An arginine stood out from a helix of the target, a DUF6894 domain-containing protein from Hyphomicrobiales, with acidic residues and other arginines around it and more hydrophobic strands alongside. The binder facing it was a nanobody. All structures and binding effects described here were predicted by computation, and none was measured at the bench.

Target sequence: MTHYFIDTFDGMLDVRDGIGAEFASYDRACAEARRAVRDMIRDYTDDGGSRPISVSVRNRDGKTVYALRLDLSESFDRDD

Starting nanobody: QVQLQESGGGLVQAGGSLRLSCAASGQIDDDYYMGWFRQAPGKEREFVALISWDGGVTYYADSVQGRFTISRDNAETTVYLQMNSLKPEDTAVYYCAAGRHFFYYEPEYFDYWGQGTQVTVSS

Numbering runs sequentially along each chain, without an antibody scheme. The arginine was the target's R35, initially held by the nanobody's D31 in CDR1 and the backbone of R100 in CDR3, while CDR2 ran along the target's E22 to A24. Every edit was to the nanobody, and each mutant was compared with the parent sequence, the best design up to that point.

With Y33I+G56T, predicted affinity fell. The nanobody's Y33 had hydrogen-bonded to the target's E32, and the backbone of G56 to that of the target's A24. Isoleucine cannot donate a side-chain hydrogen bond, and branched threonine restricts a loop more than glycine does. Either could have mattered, but the mutant had no reliable modelled position on the target.

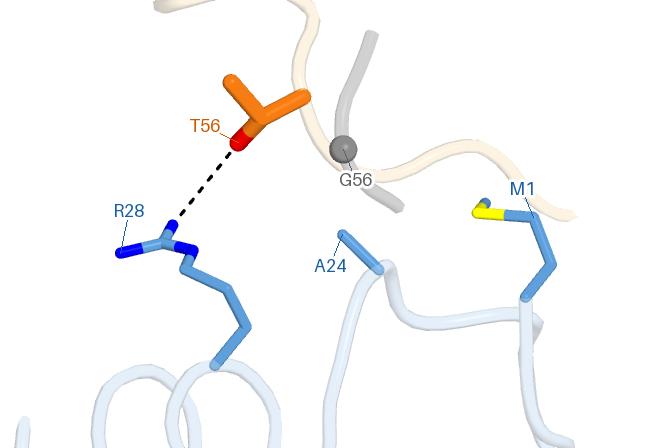
G56T near the target's M1, A24 and R28, with the old side chain gray, the new one orange and target residues blue. Each close-up shows one of several predicted models, with close polar atoms joined by dashes; some don't hold up in repeat predictions, and the text doesn't count them.

G55W+T58Y+R100Y also lowered predicted affinity. In the parent sequence, G55 grazed the target's M1, while T58 and R100 made backbone hydrogen bonds to the target's E22 and R35. Three new aromatic rings may have crowded these close approaches, though the uncertain complex could not show which was responsible.

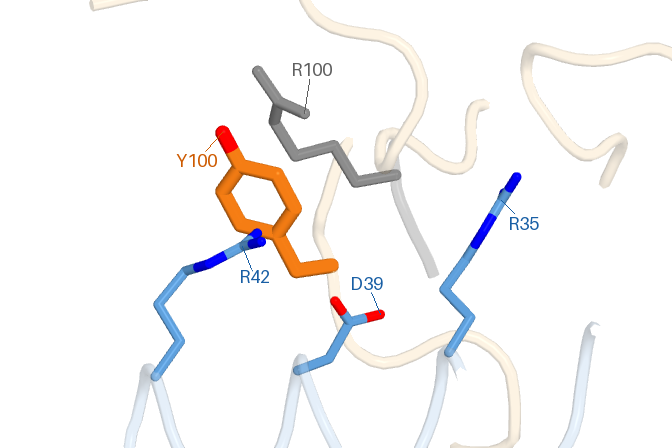
R100Y beside the target's R35, D39 and R42.

V57N alone brought a fall in predicted affinity. The nanobody's valine had rested against the target's F23, R28 and E32. Asparagine is similar in size but polar, and with it no binding mode was predicted with confidence. The position probably needed a nonpolar surface against the phenylalanine ring and the hydrocarbon stems of the charged residues.

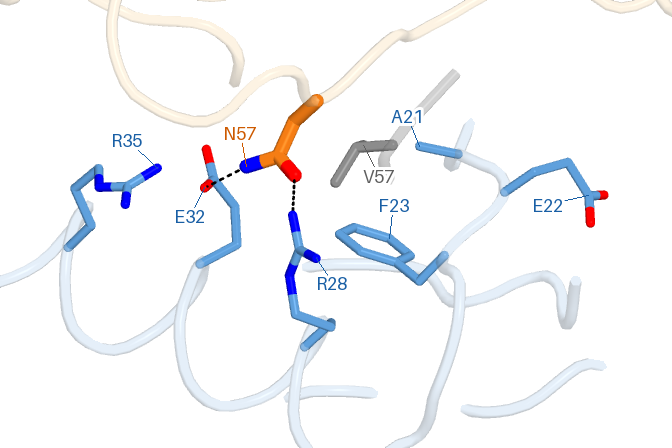
V57N among the target's F23, R28 and E32.

For F102E+Y105I, predicted affinity dropped. In CDR3, F102 had lain against the target's F23 and E32, while Y105 hydrogen-bonded to the target's D17 and touched I19. The edits put a negative charge where it might repel E32 and removed the hydroxyl that reached D17. Both were plausible liabilities, but the new arrangement was unresolved.

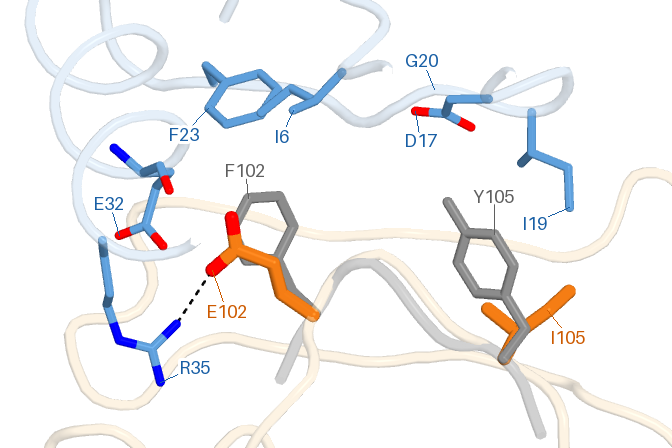
F102E+Y105I with the target's D17, I19, F23 and E32.

Y33H+V57L reduced predicted affinity and left the placement uncertain. Histidine might have been too short to replace the tyrosine's hydrogen bond to the target's E32. Leucine kept position 57 hydrophobic but changed its size and branching beside the target's F23. Neither edit was tested alone.

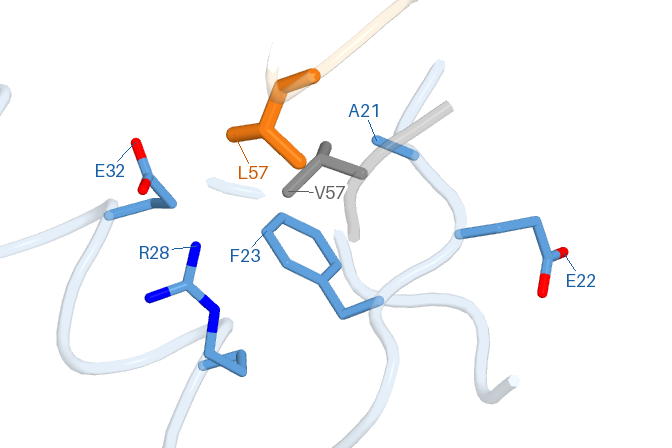
V57L next to the target's F23, R28 and E32.

Predicted affinity under Y32N+V57K+F103E fell as well. The nanobody's Y32 had only brushed the target's R35, but V57 lay against the target's F23 and R28, and F103 against its I6, E32 and A36. No dependable complex emerged, perhaps because charges had replaced two hydrophobic anchors, each near a target residue of the same sign.

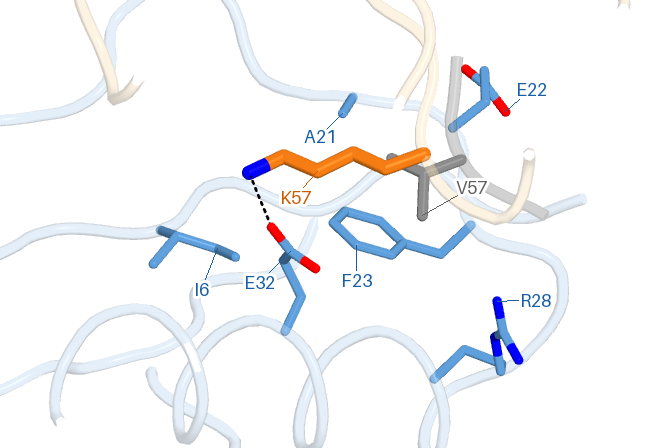
V57K facing the target's F23, R28 and E32.

T58A raised predicted affinity. The backbone hydrogen bond to the target's E22 survived, so it did not require threonine. Nearby, the nanobody's S52 and Y59 gained hydrogen bonds to the target's R28 and E32 respectively, and Y60 met E22, while V57 lost contact with R28 and E32. The smaller side chain seemed to let CDR2 settle differently. This mutant became the parent sequence.

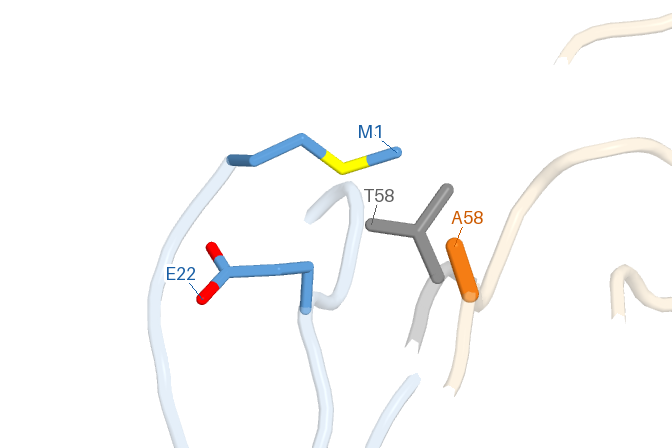
T58A by the target's M1 and E22.

Y33R+A58K produced a large rise in predicted affinity. Y33 had by then been hydrogen-bonded to the target's E32 and R35. Arginine formed a salt bridge with E32 and lay against R35, despite their like charges. K58 kept the backbone bond to the target's E22 and reached M1, so a long, flexible side chain also fitted there.

Elsewhere, the nanobody's D62 touched the target's I19 and the backbone of R100 bonded to the target's R38, while Y60 lost its contact with E22. The salt bridge was an attractive explanation for the gain, but it could not be separated from the lysine's effect. Both edits were carried forward.

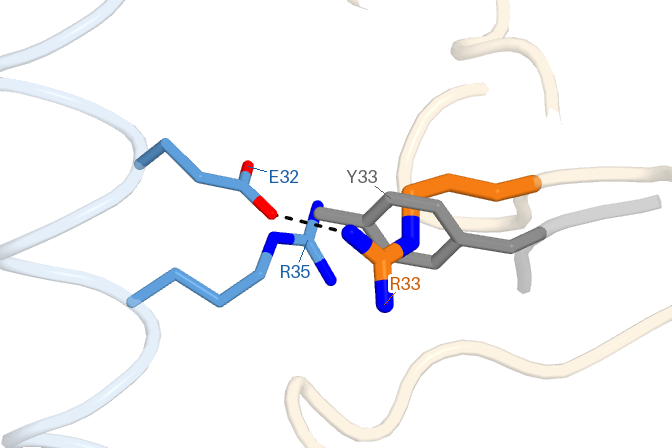
Y33R with the target's E32 and R35.

With G56Q+F102T+Y104P, predicted affinity rose. Q56 retained the backbone bond to the target's A24 and added contact with A24 and R28, showing that glycine was not essential. F102 had by now spread from the target's I6 and T8 to the helix. Threonine gave up those strand contacts, stayed against E32, R35 and A36, and added hydrogen bonds to R35 and D39. A small hydroxyl-bearing side chain apparently suited this polar face, and the neighbouring F103 regained contact with the target's I6.

Y104 had scarcely reached the target's G20, and proline made no lasting contact, so any effect it had was probably on loop shape. The individual contributions remained unknown, and all three edits entered the parent sequence.

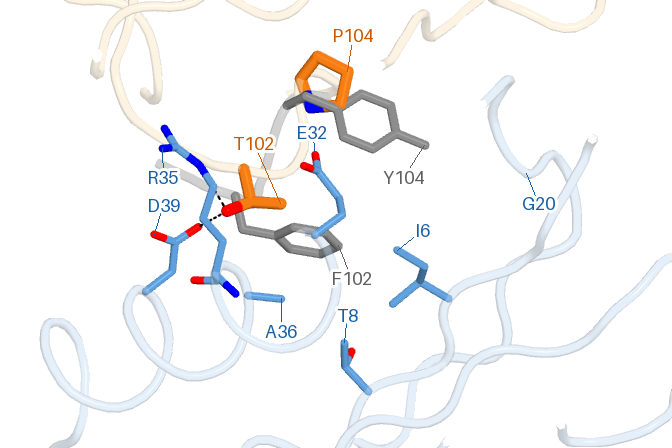
F102T+Y104P with the target's I6, T8, G20, R35 and D39.

D31K+S52T left predicted affinity essentially unchanged. Lysine kept the nanobody's backbone bond to the target's R35 but lost the aspartate's salt bridges to R35 and R38. Serine at 52 had only skimmed the target's R28, and threonine did little more, brushing E32 too. The contacts did not explain why losing the salt bridges cost so little. Neither edit was kept.

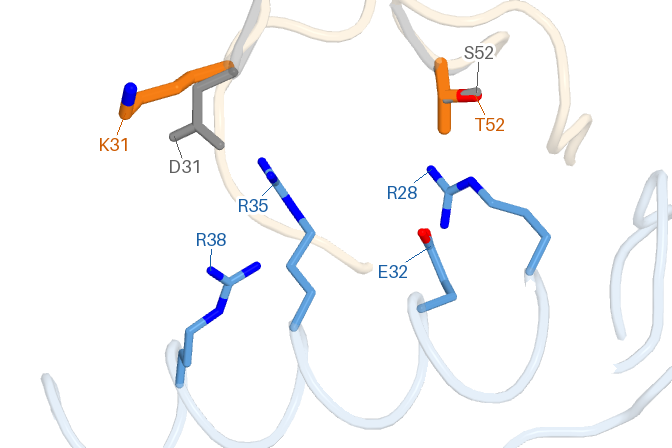
D31K+S52T near the target's R28, E32, R35 and R38.

D31K+R100K sent predicted affinity sharply down. Both positions kept their backbone bonds to the target's R35, and the evident loss was again the salt bridges from D31. A lysine facing the target's R35 and R38 was the likelier cause, although this pair alone could not establish that.

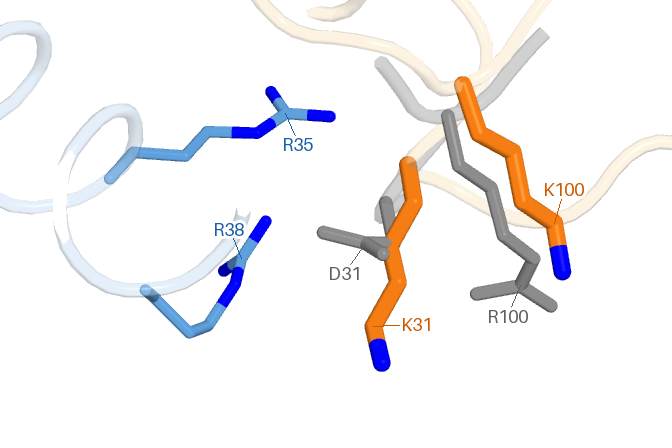
D31K+R100K beside the target's R35 and R38.

After R33Y+Q56E+H101S, predicted affinity fell steeply. Restoring tyrosine exchanged the salt bridge with the target's E32 for a hydrogen bond. E56 gained a salt bridge to the target's R28, and position 101, already marginal, drew away from the target's D39 and R42. The nanobody also lost the salt bridge from D31 to R35, and contacts from V57 and T102 to E32. The new ion pair apparently could not offset a weaker hold on the middle of the helix.

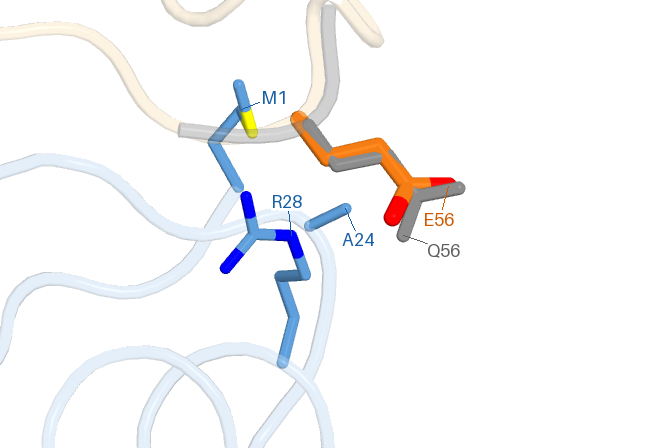
Q56E with the target's M1, A24 and R28.

R100K by itself made no appreciable difference to predicted affinity. Lysine preserved both the positive charge and the hydrogen bond to the target's R35, which came from the backbone and needed no guanidinium group. The parent sequence kept its arginine.

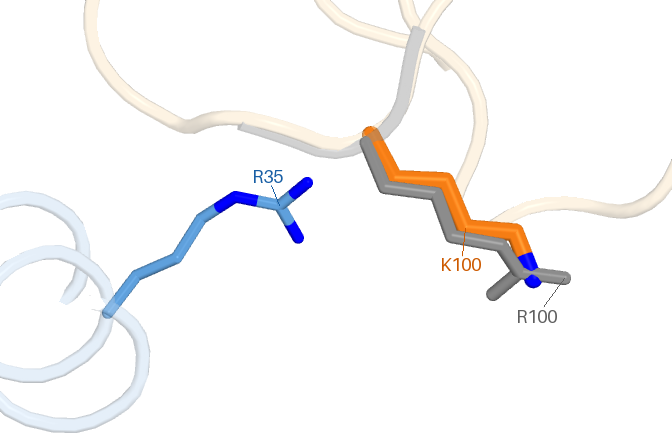
R100K next to the target's R35.

Y59E caused a large fall in predicted affinity. The nanobody's tyrosine had leaned on the target's A21 and hydrogen-bonded to E32. Glutamate removed the ring and put a like charge in place of the hydrogen-bond donor, which probably explained why the mutant could not be placed reliably.

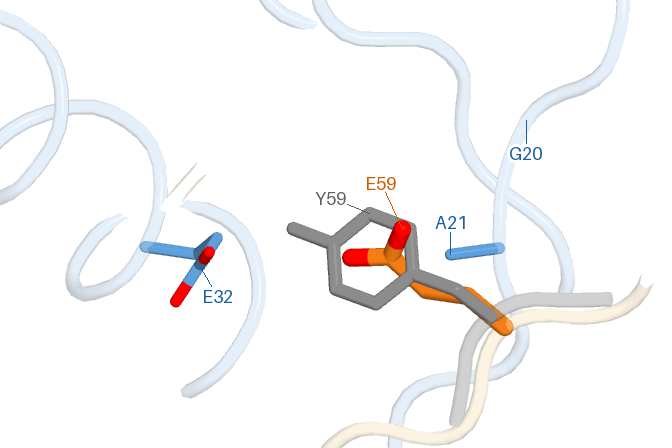
Y59E near the target's G20, A21 and E32.

With D31K alone, predicted affinity fell heavily. The backbone bond to the target's R35 persisted, but the salt bridges to R35 and R38 were gone, suggesting that this arginine pair favored an acidic partner. The edit was enough to account for the fall with D31K+R100K. Why S52T had seemed to mask it remained unexplained.

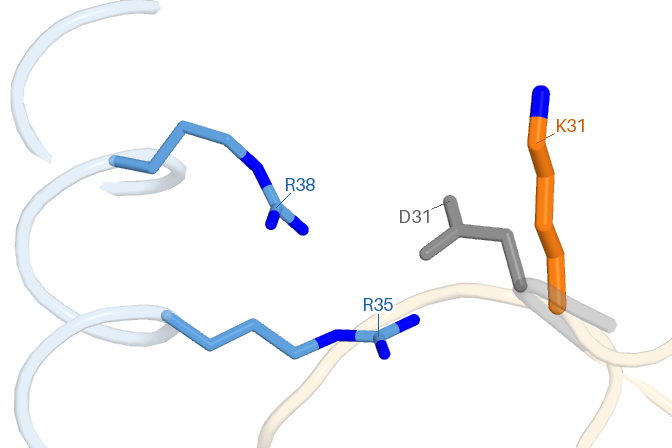
D31K facing the target's R35 and R38.

S52Y+F103I lowered predicted affinity greatly, and the binding mode became uncertain. Tyrosine added considerable bulk where serine had just reached the target's R28. Isoleucine, though hydrophobic, may have failed to cover the target's I6, T8 and A36 as the phenylalanine ring had. Either edit could have been responsible.

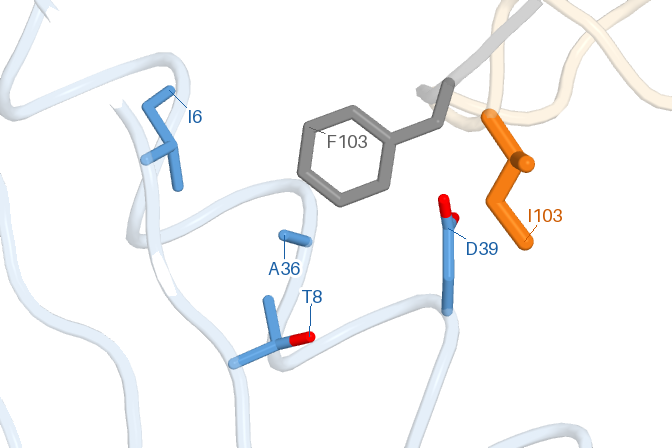
F103I, overlaid on the parent sequence's pose, with the target's I6, T8 and A36.

For G55Y+H101N+T102R, the drop in predicted affinity was large. The nanobody's G55 and H101 had made only glancing contacts, whereas T102 sat against the target's helix, bonded to R35 and D39. Arginine there may have been too long and repelled by R35, and tyrosine may have strained the loop at 55. Without a trustworthy complex, these remained conjectures.

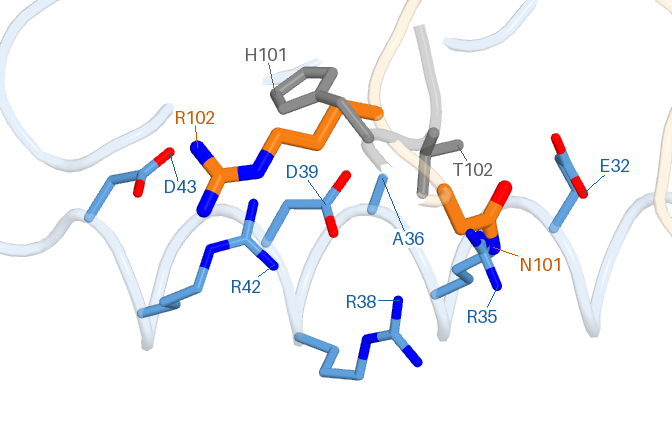
T102R+H101N, overlaid on the parent sequence's pose, with the target's E32, R35, D39 and R42.

The best design overall carried Y33R+G56Q+T58K+F102T+Y104P relative to the start. Its predicted affinity was far higher, and its interface was modelled with confidence.

Final nanobody: QVQLQESGGGLVQAGGSLRLSCAASGQIDDDYRMGWFRQAPGKEREFVALISWDGQVKYYADSVQGRFTISRDNAETTVYLQMNSLKPEDTAVYYCAAGRHTFPYEPEYFDYWGQGTQVTVSS

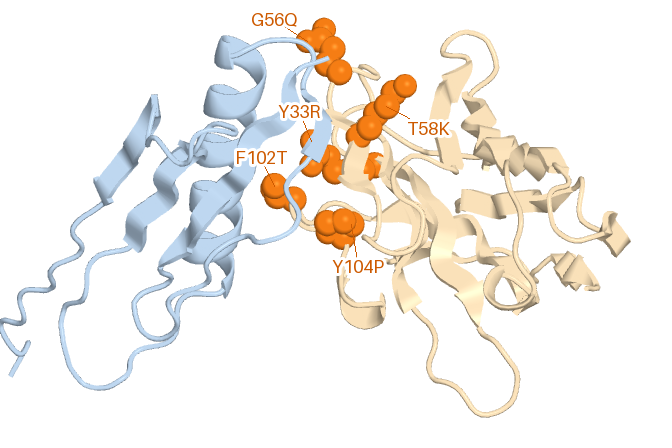
The final complex, with the target pale blue, the nanobody pale orange and the side chains that differ from the start as orange spheres.

The predictions favored a binder that matched the alternating charges of the target's helix: aspartate at 31 for the target's R35 and R38, arginine at 33 and tyrosine at 59 for its E32, and a small, polar threonine at 102 for its R35 and D39. The untested D54 paired with the target's R28. Beside these, they favored compact, nonpolar valine at 57 against the target's F23, and phenylalanine at 103 over its I6, T8 and A36. Positions 56, 58 and 100 bonded through the backbone and allowed some variety, with glutamine, lysine and either basic residue respectively fitting well.

The clearest things to avoid were lysine at 31, asparagine at 57 and glutamate at 59, each of which lowered predicted affinity alone. Aromatic bulk at 52 or 55, charge at 102 and loss of the ring at 103 were also disfavored, though only in combination with other edits, just as the support for R33, Q56, K58 and T102 came from combined changes.